Student: The target is a DUF4258 domain-containing protein: MELLLSKHALEQARERGVGINEIKETVQKGAKNLQSKEEGKIVSLYRHIKVIFKKLKNKYFVISVMIRREQNGK

The starting binder is an antibody Fv: VH: EVQLQQSGAELVKPGSSVKISCKTSGDTFTKHHINWVKQSHGKSLEWIGNIYPKSGFTRYNQKFKGKATLTVDKSSSTAYIQLNSLTSEDSAVYYCARMSVAGPVGEVYYFDYWGQGTTLTVSS VL: DIVMTQSPASLSASVGDTVTITCRASEFISNPLTWYQQKQGGSPQLLVYAASKLGDAVPSRFSGSGSGTQFSLKINRLQPEDFGTYYCQHTHSTPYAFGGGTKLEIK

Predicted complex (target, then binder):
């Protein structure tokens, strides 16, 4: 599966020390919600990583990469 | 040349806190994450976490959340680790290491320069 | 969390020998695997990153290989200065785990 990062997402990943494999796992395994039906934006959350992406024909276009604030305790 | 210079050895009592410094030189401090690594008994290495100096953003090994706090002072190009509620299990050598990346999309992170290490001894 | 299992734990060899150290990942990783050398009394130093790429000024007698779950570091024509402990590390995902180390001693 081909993964493309926007310039913004690349900068976010580098600033946060998020690797491409963590992004791929988030896109593949994360809990998904539709952020924008009109724009086709999908939010995926896996462990502490949040990725916003669009599914194109045979590619995933990553718009944003973030690390979610950890919830200590329950 | 890139250099990471750590503060000196610490001998402390259980229950106290310690702050270890890591001063970088020879490159732009804000461009690379600083990682912290614990080495127990001259053997096993454990990744503690890292910090991005420009933003202060951190990632932690869950094992060390609550034990370690990572900070930076950009004006002095210095990263810090604070270790709290010290026990004998915290006795180790602590390293800082600069993280570099290979590939246009961050395919591989690796630690290209290391500090000399700071020995922490926690004894009663 | 991904566990790195390194073998052997210790190894005795003579100057001029060829030695191979292995590292196995508990989960499939692509190639974000790094080898470090730690000489007695020193800090870890970069040898190989991205499974097979040599760090700056690292002698070509060192080579790394592997992908997925099995990785190797090979040292050809072992030299006296190659003594020390060798560690692998993955950076596939946090926490960035190290192998347990391989202590290389002169026979």
């Amino acid at each position: 599966m081909e993964l493309l990062l926007s310039k913004h997402a690349l900068e976010q990943a580098r600033e946060r020390g998020v690797g491409i494999n963590e992004i791929k796992e988030t896109v593949q395994k994360g809990a998904k919600n539709l952020q924008s039906k009109e724009e086709g934006k999908i939010v995926s959350l896996y462990r502490h990583i949040k990725v916003i992406f669009k599914k194109l024909k045979n590619k995933y276009f990553v718009i944003s990469v973030m690390i979610r604030r950890e919830q200590n305790g329950k | 040349e890139v250099q990471l210079q750590q503060s000196g050895a610490e001998l402390v009592k259980p229950g106290s806190s310690v702050k270890i410094s890591c001063k970088t030189s020879g490159d732009t401090f804000t461009k690379h994450h600083i990682n912290w690594v614990k080495q127990s008994h001259g053997k096993s290495l454990e990744w503690i976490g890292n910090i991005y100096p420009k933003s202060g953003f951190t990632r932690y090994n869950q094992k060390f959340k609550g034990k370690a706090t990572l900070t930076v002072d950009k004006s002095s190009s210095t990263a810090y680790i604070q270790l709290n509620s010290l026990t004998s299990e915290d006795s180790a050598v602590y390293y800082c290491a600069r993280m570099s990346v290979a590939g246009p999309v961050g395919e591989v992170y690796y630690f290209d320069y290391w500090g000399q290490g700071t020995t922490l001894t926690v004894s009663s | 969390d991904i566990v790195m299992t390194q073998s052997p734990a210790s190894l005795s060899a003579s100057v001029g020998d060829t030695v191979t150290i292995t590292c196995r990942a508990s989960e499939f990783i692509s190639n974000p695997l790094t080898w470090y050398q730690q000489k007695q009394g020193g800090s870890p130093q970069l040898l190989v990153y991205a499974a097979s790429k040599l760090g700056d000024a690292v002698p070509s007698r060192f080579s790394g290989s592997g992908s997925g779950t099995q990785f190797s570091l090979k040292i050809n024509r072992l030299q006296p200065e190659d003594f020390g402990t060798y560690y692998c590390q993955h950076t596939h995902s946090t926490p960035y785990a190290f192998g347990g180390g391989t202590k290389l001693e002169i026979k």

How does it sit?

Tutor: Every structure and outcome here is computed rather than measured. H: and L: mark the antibody's heavy and light chains, each numbered sequentially; unprefixed residues are the target's.

The antibody surrounds the G17–G19 loop and its flanking helices. H:H33, H:R59 and L:Y96 hydrogen-bond to the backbone of G17, and H:Y109 lies against the loop. On one side, H:Y52 and H:F57 of CDR-H2 cover E15 and R16. On the other, CDR-H3 meets I20, while the light chain reaches N21, E22 and E25. This design is the running best unless a variant beats it.

Student: H:V105 in CDR-H3 rests against L10 and I20, and the backbone of L:T94 in CDR-L3 hydrogen-bonds to E22. Explain what H:V105F + L:T94I does to binding.

Tutor: It impairs predicted binding. The E22 bond survives, but phenylalanine leaves I20 and only grazes L10 and R14, suggesting that its ring fits poorly.

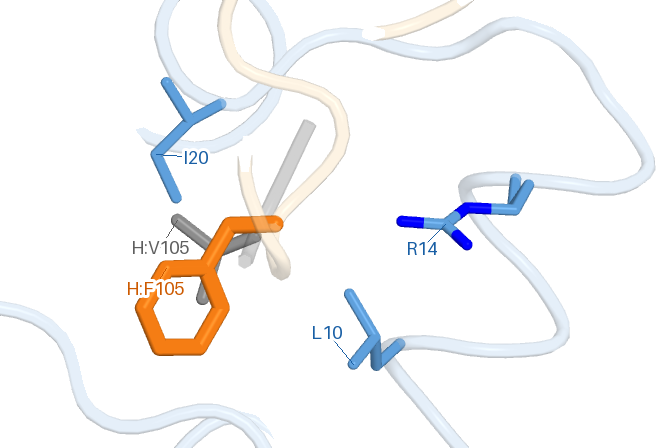
H:V105F, with the old side chain gray, the new one orange, and target residues L10, R14 and I20 blue. In every panel, a dashed line is a polar contact in that particular model; the description keeps to bonds found in a majority of the models.

Student: H:H33 in CDR-H1 bonds to the backbones of E15 and G17, and H:E107 in CDR-H3 leans on I20. Does H:H33W + H:E107Y sacrifice binding strength?

Tutor: Yes, predicted strength falls sharply, and no reliable pose emerges. Tryptophan may be too bulky to reproduce histidine's hydrogen bonds, though either mutation could be responsible.

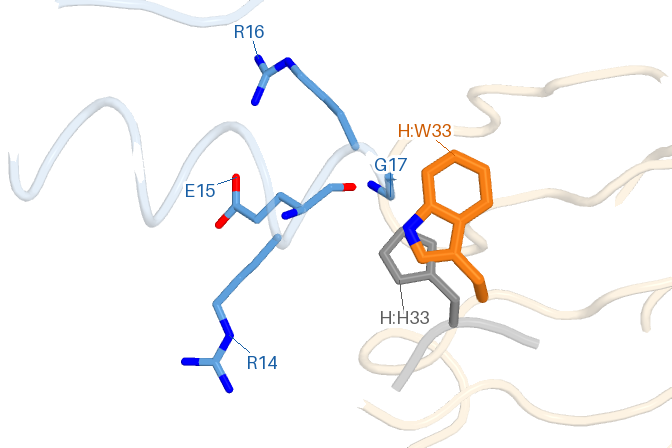
H:H33W with R14, E15, R16 and G17.

Student: H:F57 covers R16, and L:T94 bonds to E22. Is H:F57V + L:T94V a stronger or weaker binder than the running best?

Tutor: Weaker, as modelled. Both contacts persist, so the cause is unclear. Valine may offer arginine less surface than a flat ring does.

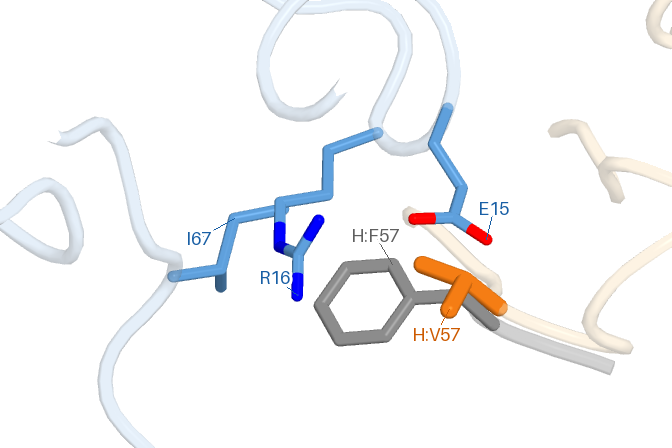
H:F57V with E15, R16 and I67.

Student: In CDR-H3, H:G106 bonds backbone to backbone with I20. H:Y109 touches G17 and V18 and bonds to the latter's backbone. What does H:G106S + H:Y109F do?

Tutor: It leaves predicted binding about unchanged, so this variant is not kept. Serine preserves the I20 bond. Phenylalanine lacks tyrosine's hydrogen bond but spans G17, V18 and G19, while H:H33 settles against G17. The ring probably matters more than the hydroxyl.

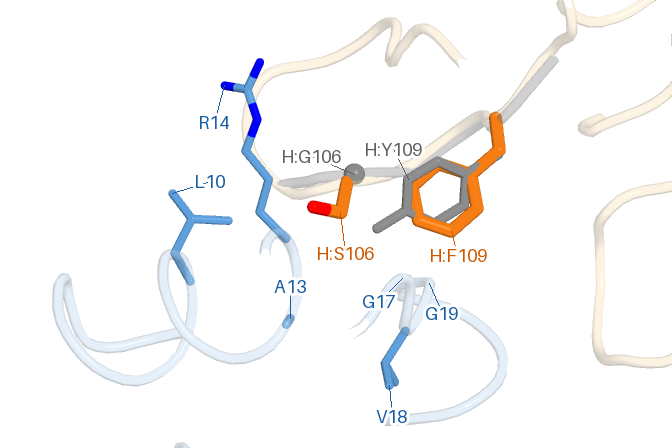
H:G106S + H:Y109F with R14, G17, V18 and G19.

Student: L:P32 in CDR-L1 just brushes N21, and L:T94 has its backbone bond to E22. Does L:P32A + L:T94P sacrifice strength?

Tutor: Yes, a large loss is predicted. Alanine makes no lasting contact, the E22 bond disappears, and H:V105 leaves I20. Proline has no backbone NH to donate, which plausibly explains the missing bond.

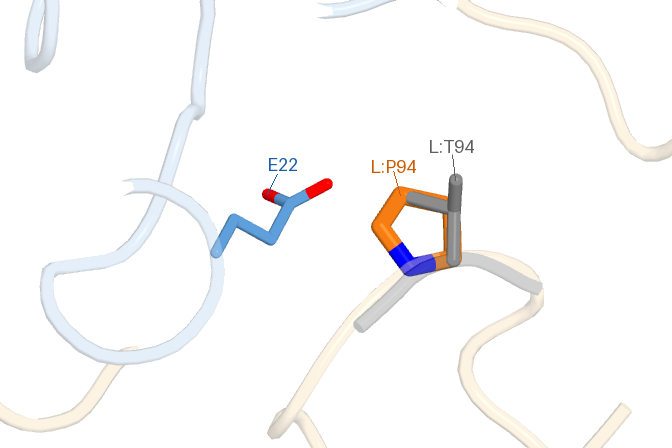
L:T94P with E22.

Student: H:R59 in CDR-H2 bonds to the G17 backbone, forms a salt bridge with E22 and touches I67. H:V105 meets L10 and I20. Is H:R59W + H:V105P stronger or weaker?

Tutor: Far weaker in the prediction, and the antibody sits differently. Tryptophan lands on K32, F53 and Y60, while proline skims Q71. Losing arginine's charge and its hold on the loop may remove an anchor, though the proline could also contribute.

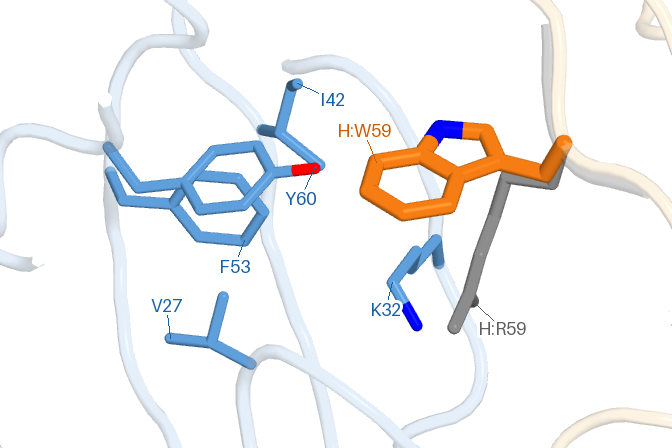
H:R59W with K32, F53 and Y60, the old binder overlaid on the new pose.

Student: H:Y109 lies on G17 and V18, and L:S30 in CDR-L1 hydrogen-bonds to N21. Explain the effect of H:Y109D + L:S30K.

Tutor: It greatly impairs computed binding. Neither new residue holds a contact. H:H33 shifts from E15 toward R14 and G17, and L:Y96 loses its G17 bond. A short, charged aspartate is probably a poor cover for a loop presenting backbone carbonyls.

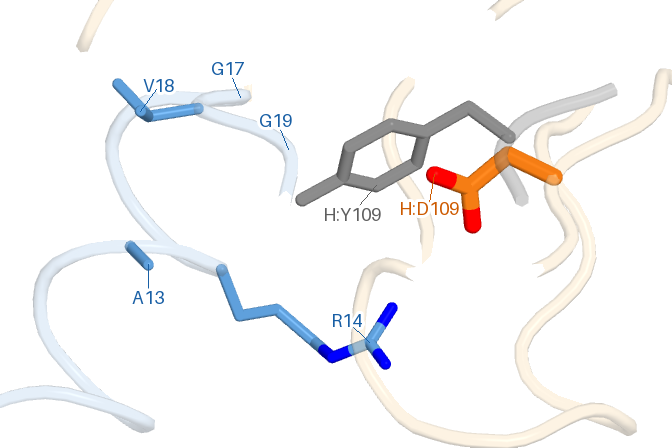
H:Y109D with G17, V18 and G19.

Student: H:G103 in CDR-H3 has no persistent contact, and L:P32 grazes N21. Does H:G103P + L:P32H cost binding strength?

Tutor: Yes, a great deal, as modelled. Histidine hydrogen-bonds to N21 and the H:K31 backbone to R14, yet H:V105 loses I20. The new proline, itself without a stable contact, may bend CDR-H3 unfavorably.

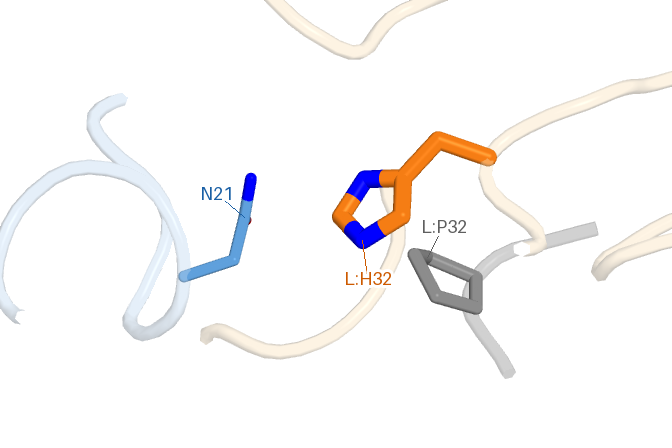
L:P32H with N21.

Student: H:Y52 rests on E15, and L:P32 lightly touches N21. Is H:Y52L + L:P32Y stronger or weaker than the running best?

Tutor: It is predicted to be much weaker. Leucine still meets E15, and tyrosine lies against N21, so the contacts do not explain the drop. The aromatic face at H:52 or the stiffness that proline gives CDR-L1 may matter.

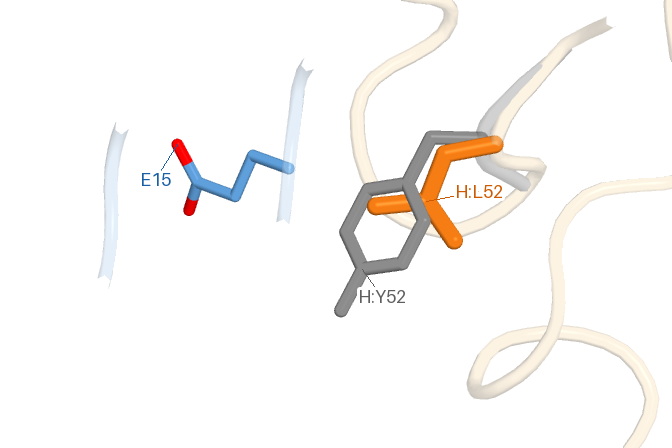
H:Y52L with E15.

Student: H:V105 contacts L10 and I20, and L:T94 bonds to E22. What does H:V105D + L:T94S do to binding?

Tutor: It impairs modelled binding. Serine keeps the backbone bond to E22, but aspartate finds no lasting partner. L10 and I20 are hydrophobic, so a carboxylate probably prefers water to their surface.

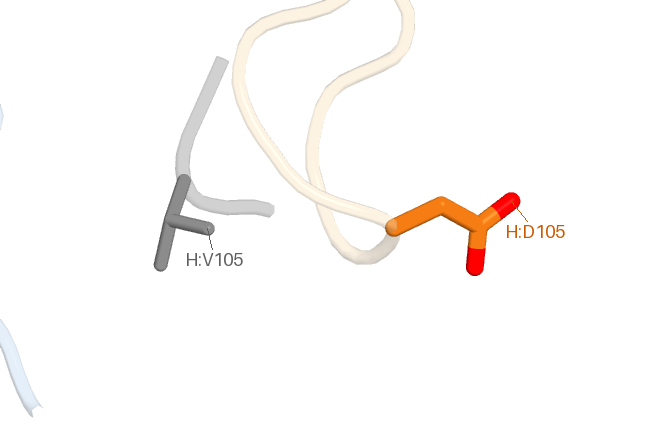
H:V105D, the old binder overlaid on the new pose, with no target residue near enough to draw.

Student: H:Y52 covers E15, while H:G103 has no regular partner on the target. Does H:Y52I + H:G103A sacrifice strength?

Tutor: Yes, the predicted loss is large, and the pose is too uncertain to read contacts from. Branched isoleucine may be a poor substitute for a flat ring, or CDR-H3 may need a backbone shape that glycine adopts more easily.

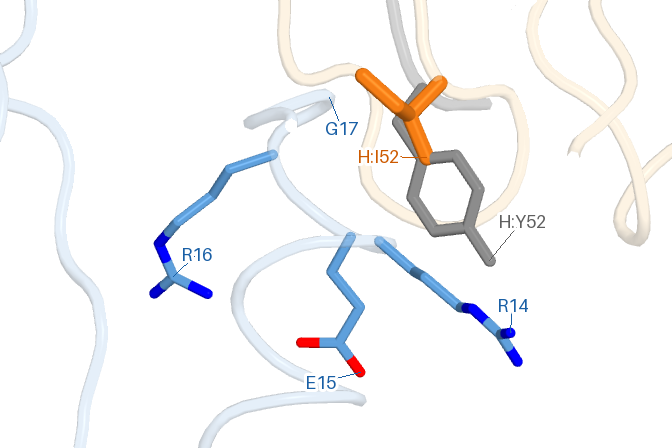
H:Y52I with R14, E15, R16 and G17.

Student: H:Y52 sits against E15, and L:S93 in CDR-L3 against E22. Is H:Y52R + L:S93Y a stronger or weaker binder?

Tutor: Weaker, by the prediction. Arginine forms a salt bridge with E15, and the new tyrosine keeps E22 while touching and hydrogen-bonding to R47. However, H:H33 no longer rests on E15, and L:Y96 loses its G17 bond. The additions seem not to repay that disturbance at the center.

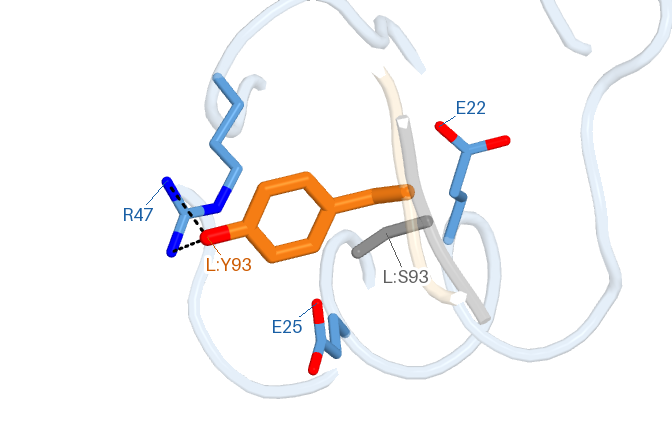
L:S93Y with E22, E25 and R47.

Student: H:V105 touches L10 and I20. L:H92 in CDR-L3 lies on N21 and hydrogen-bonds to E25. Explain what H:V105L + L:H92F does.

Tutor: It enhances predicted binding, and this variant becomes the running best. Leucine holds I20 but not L10, and phenylalanine stays on N21 without the E25 bond. H:H33 now presses against G17, while H:Y109 gives up its contacts with V18.

The contacts alone do not account for the gain. Leucine may fit I20 better, or phenylalanine may cover N21 better, but their effects cannot be separated. Both mutations are carried forward.

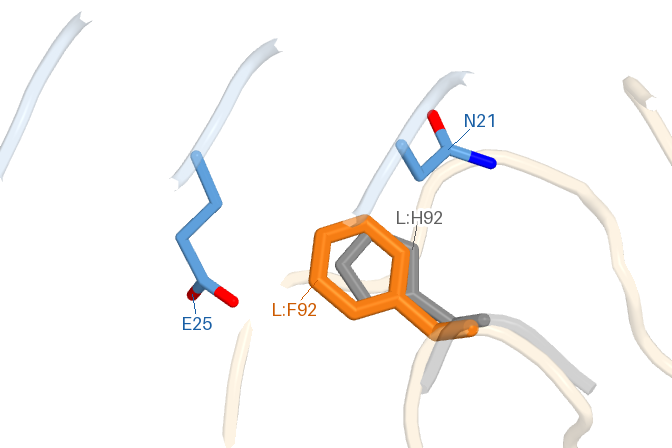
L:H92F with N21 and E25.

Student: In this running best, the backbone of H:K31 in CDR-H1 bonds to R14, and H:Y109 lies on G17 and G19. Does H:K31E + H:Y109T sacrifice strength?

Tutor: Yes, computed strength drops steeply, with no dependable pose. Glycines leave the target's backbone exposed to a broad ring, and threonine is probably too small to cover it. The charge reversal at H:31 may share the blame.

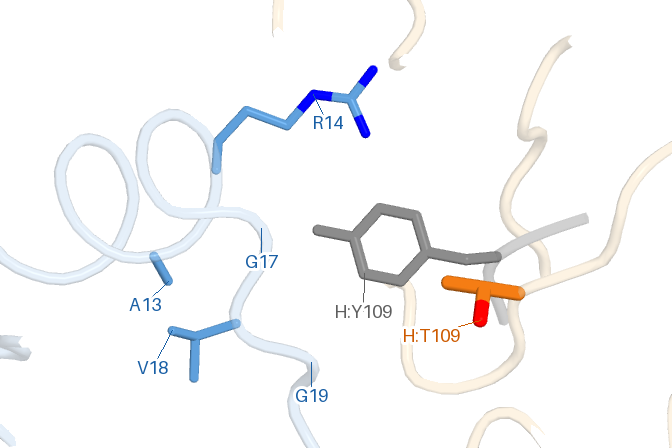
H:Y109T with R14, G17, V18 and G19.

Student: H:Y52 contacts E15, and L:Y96 in CDR-L3 bonds to the G17 backbone. Is H:Y52R + L:Y96L stronger or weaker than the running best?

Tutor: Much weaker, as computed, and the antibody cannot be placed with confidence. Leucine's side chain cannot make the G17 bond. The other variant with H:Y52R also lost ground, so both mutations are suspect.

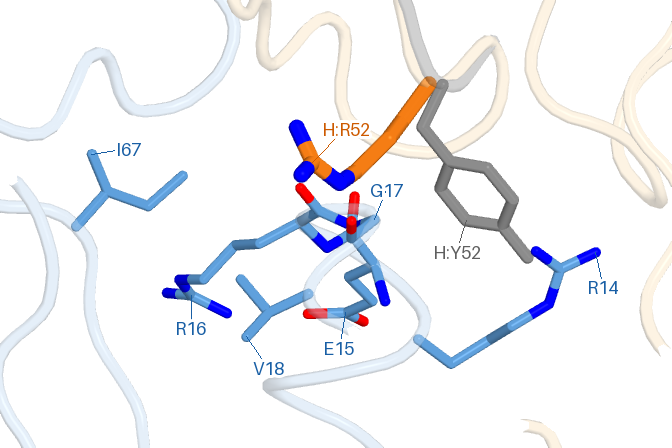
H:Y52R with E15, R16 and G17, the variant overlaid on the earlier design's pose.

Student: H:L105 rests on I20, and L:S93 on E22. What does H:L105W + L:S93T do to binding?

Tutor: It severely impairs predicted binding. Tryptophan still touches I20, threonine bonds to E22 and reaches R47, and L:E27 gains a salt bridge with R47. But L:T94 loses its backbone bond to E22, and H:H33 no longer presses on G17. Either larger side chain may nudge the antibody out of its fit.

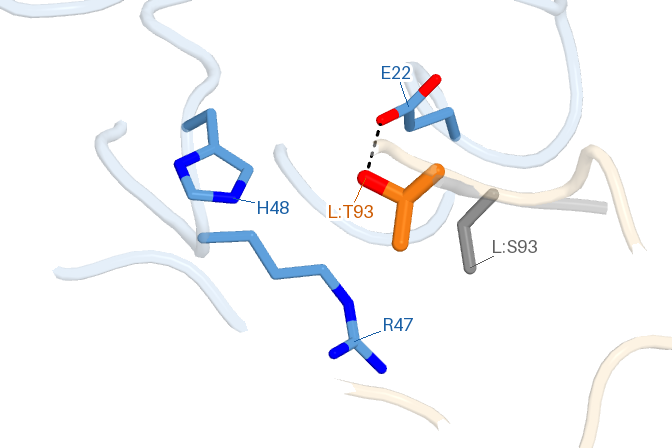
L:S93T with E22, R47 and H48.

Student: H:Y109 covers G17 and G19, and L:F92 lies against N21. Does H:Y109F + L:F92Y sacrifice binding strength?

Tutor: No, predicted strength improves, and this variant becomes the running best. H:F109 spans G17, V18 and G19, L:Y92 meets both N21 and E25, and H:L105 gains a backbone-to-backbone bond with I20.

The H:Y109 hydroxyl has no bond to V18 left to lose, so removing it may let the ring settle more closely. Tyrosine at L:92 offers extra reach and a polar tip beside E25. H:Y109F is about neutral when paired with H:G106S in the starting design, so it cannot simply take the credit.

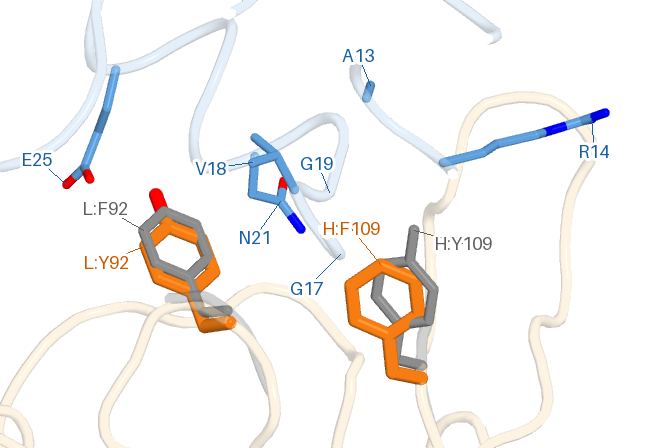
H:Y109F + L:F92Y with G17, V18, G19, N21 and E25.

Student: Which design is the best overall?

Tutor: The one carrying H:V105L + H:Y109F + L:H92Y relative to the start. It is predicted to bind better than the starting design, and its interface is modelled with confidence.

Its sequence is: VH: EVQLQQSGAELVKPGSSVKISCKTSGDTFTKHHINWVKQSHGKSLEWIGNIYPKSGFTRYNQKFKGKATLTVDKSSSTAYIQLNSLTSEDSAVYYCARMSVAGPLGEVFYFDYWGQGTTLTVSS VL: DIVMTQSPASLSASVGDTVTITCRASEFISNPLTWYQQKQGGSPQLLVYAASKLGDAVPSRFSGSGSGTQFSLKINRLQPEDFGTYYCQHTYSTPYAFGGGTKLEIK

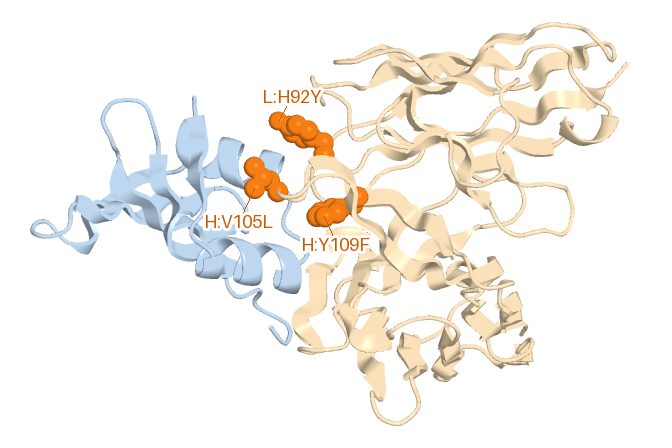
The whole final complex, with the target pale blue, the binder pale orange, and side chains that differ from the start as orange spheres.

Student: What does this target want from a binder?

Tutor: The predictions favor a close fit around the G17–G19 loop, though the mutations come in pairs, so each preference is an inference. H:H33, H:R59 and L:Y96 supply hydrogen-bond donors to the G17 backbone, and H:R59 also pairs with E22. An aromatic ring at H:109 covers the loop and needs no hydroxyl.

On one flank, the favored designs keep aromatics at H:52 and H:57 over E15 and R16. On the other, they meet I20 with a medium aliphatic side chain at H:105 and backbone bonds from CDR-H3. They also place an aromatic at L:92 against N21 and E25, a small residue at L:93, and a free backbone NH at L:94 for E22.

The predictions disfavor small polar or charged residues at H:109, aromatics or acids at H:105, tryptophan at H:33 or H:59, and proline at L:94. Every variant replacing H:G103 or L:P32 also fares badly, although these residues hardly touch the target. New contacts at the rim, such as those to R47, do not appear to be worth loosening the hold on G17, I20 or E22.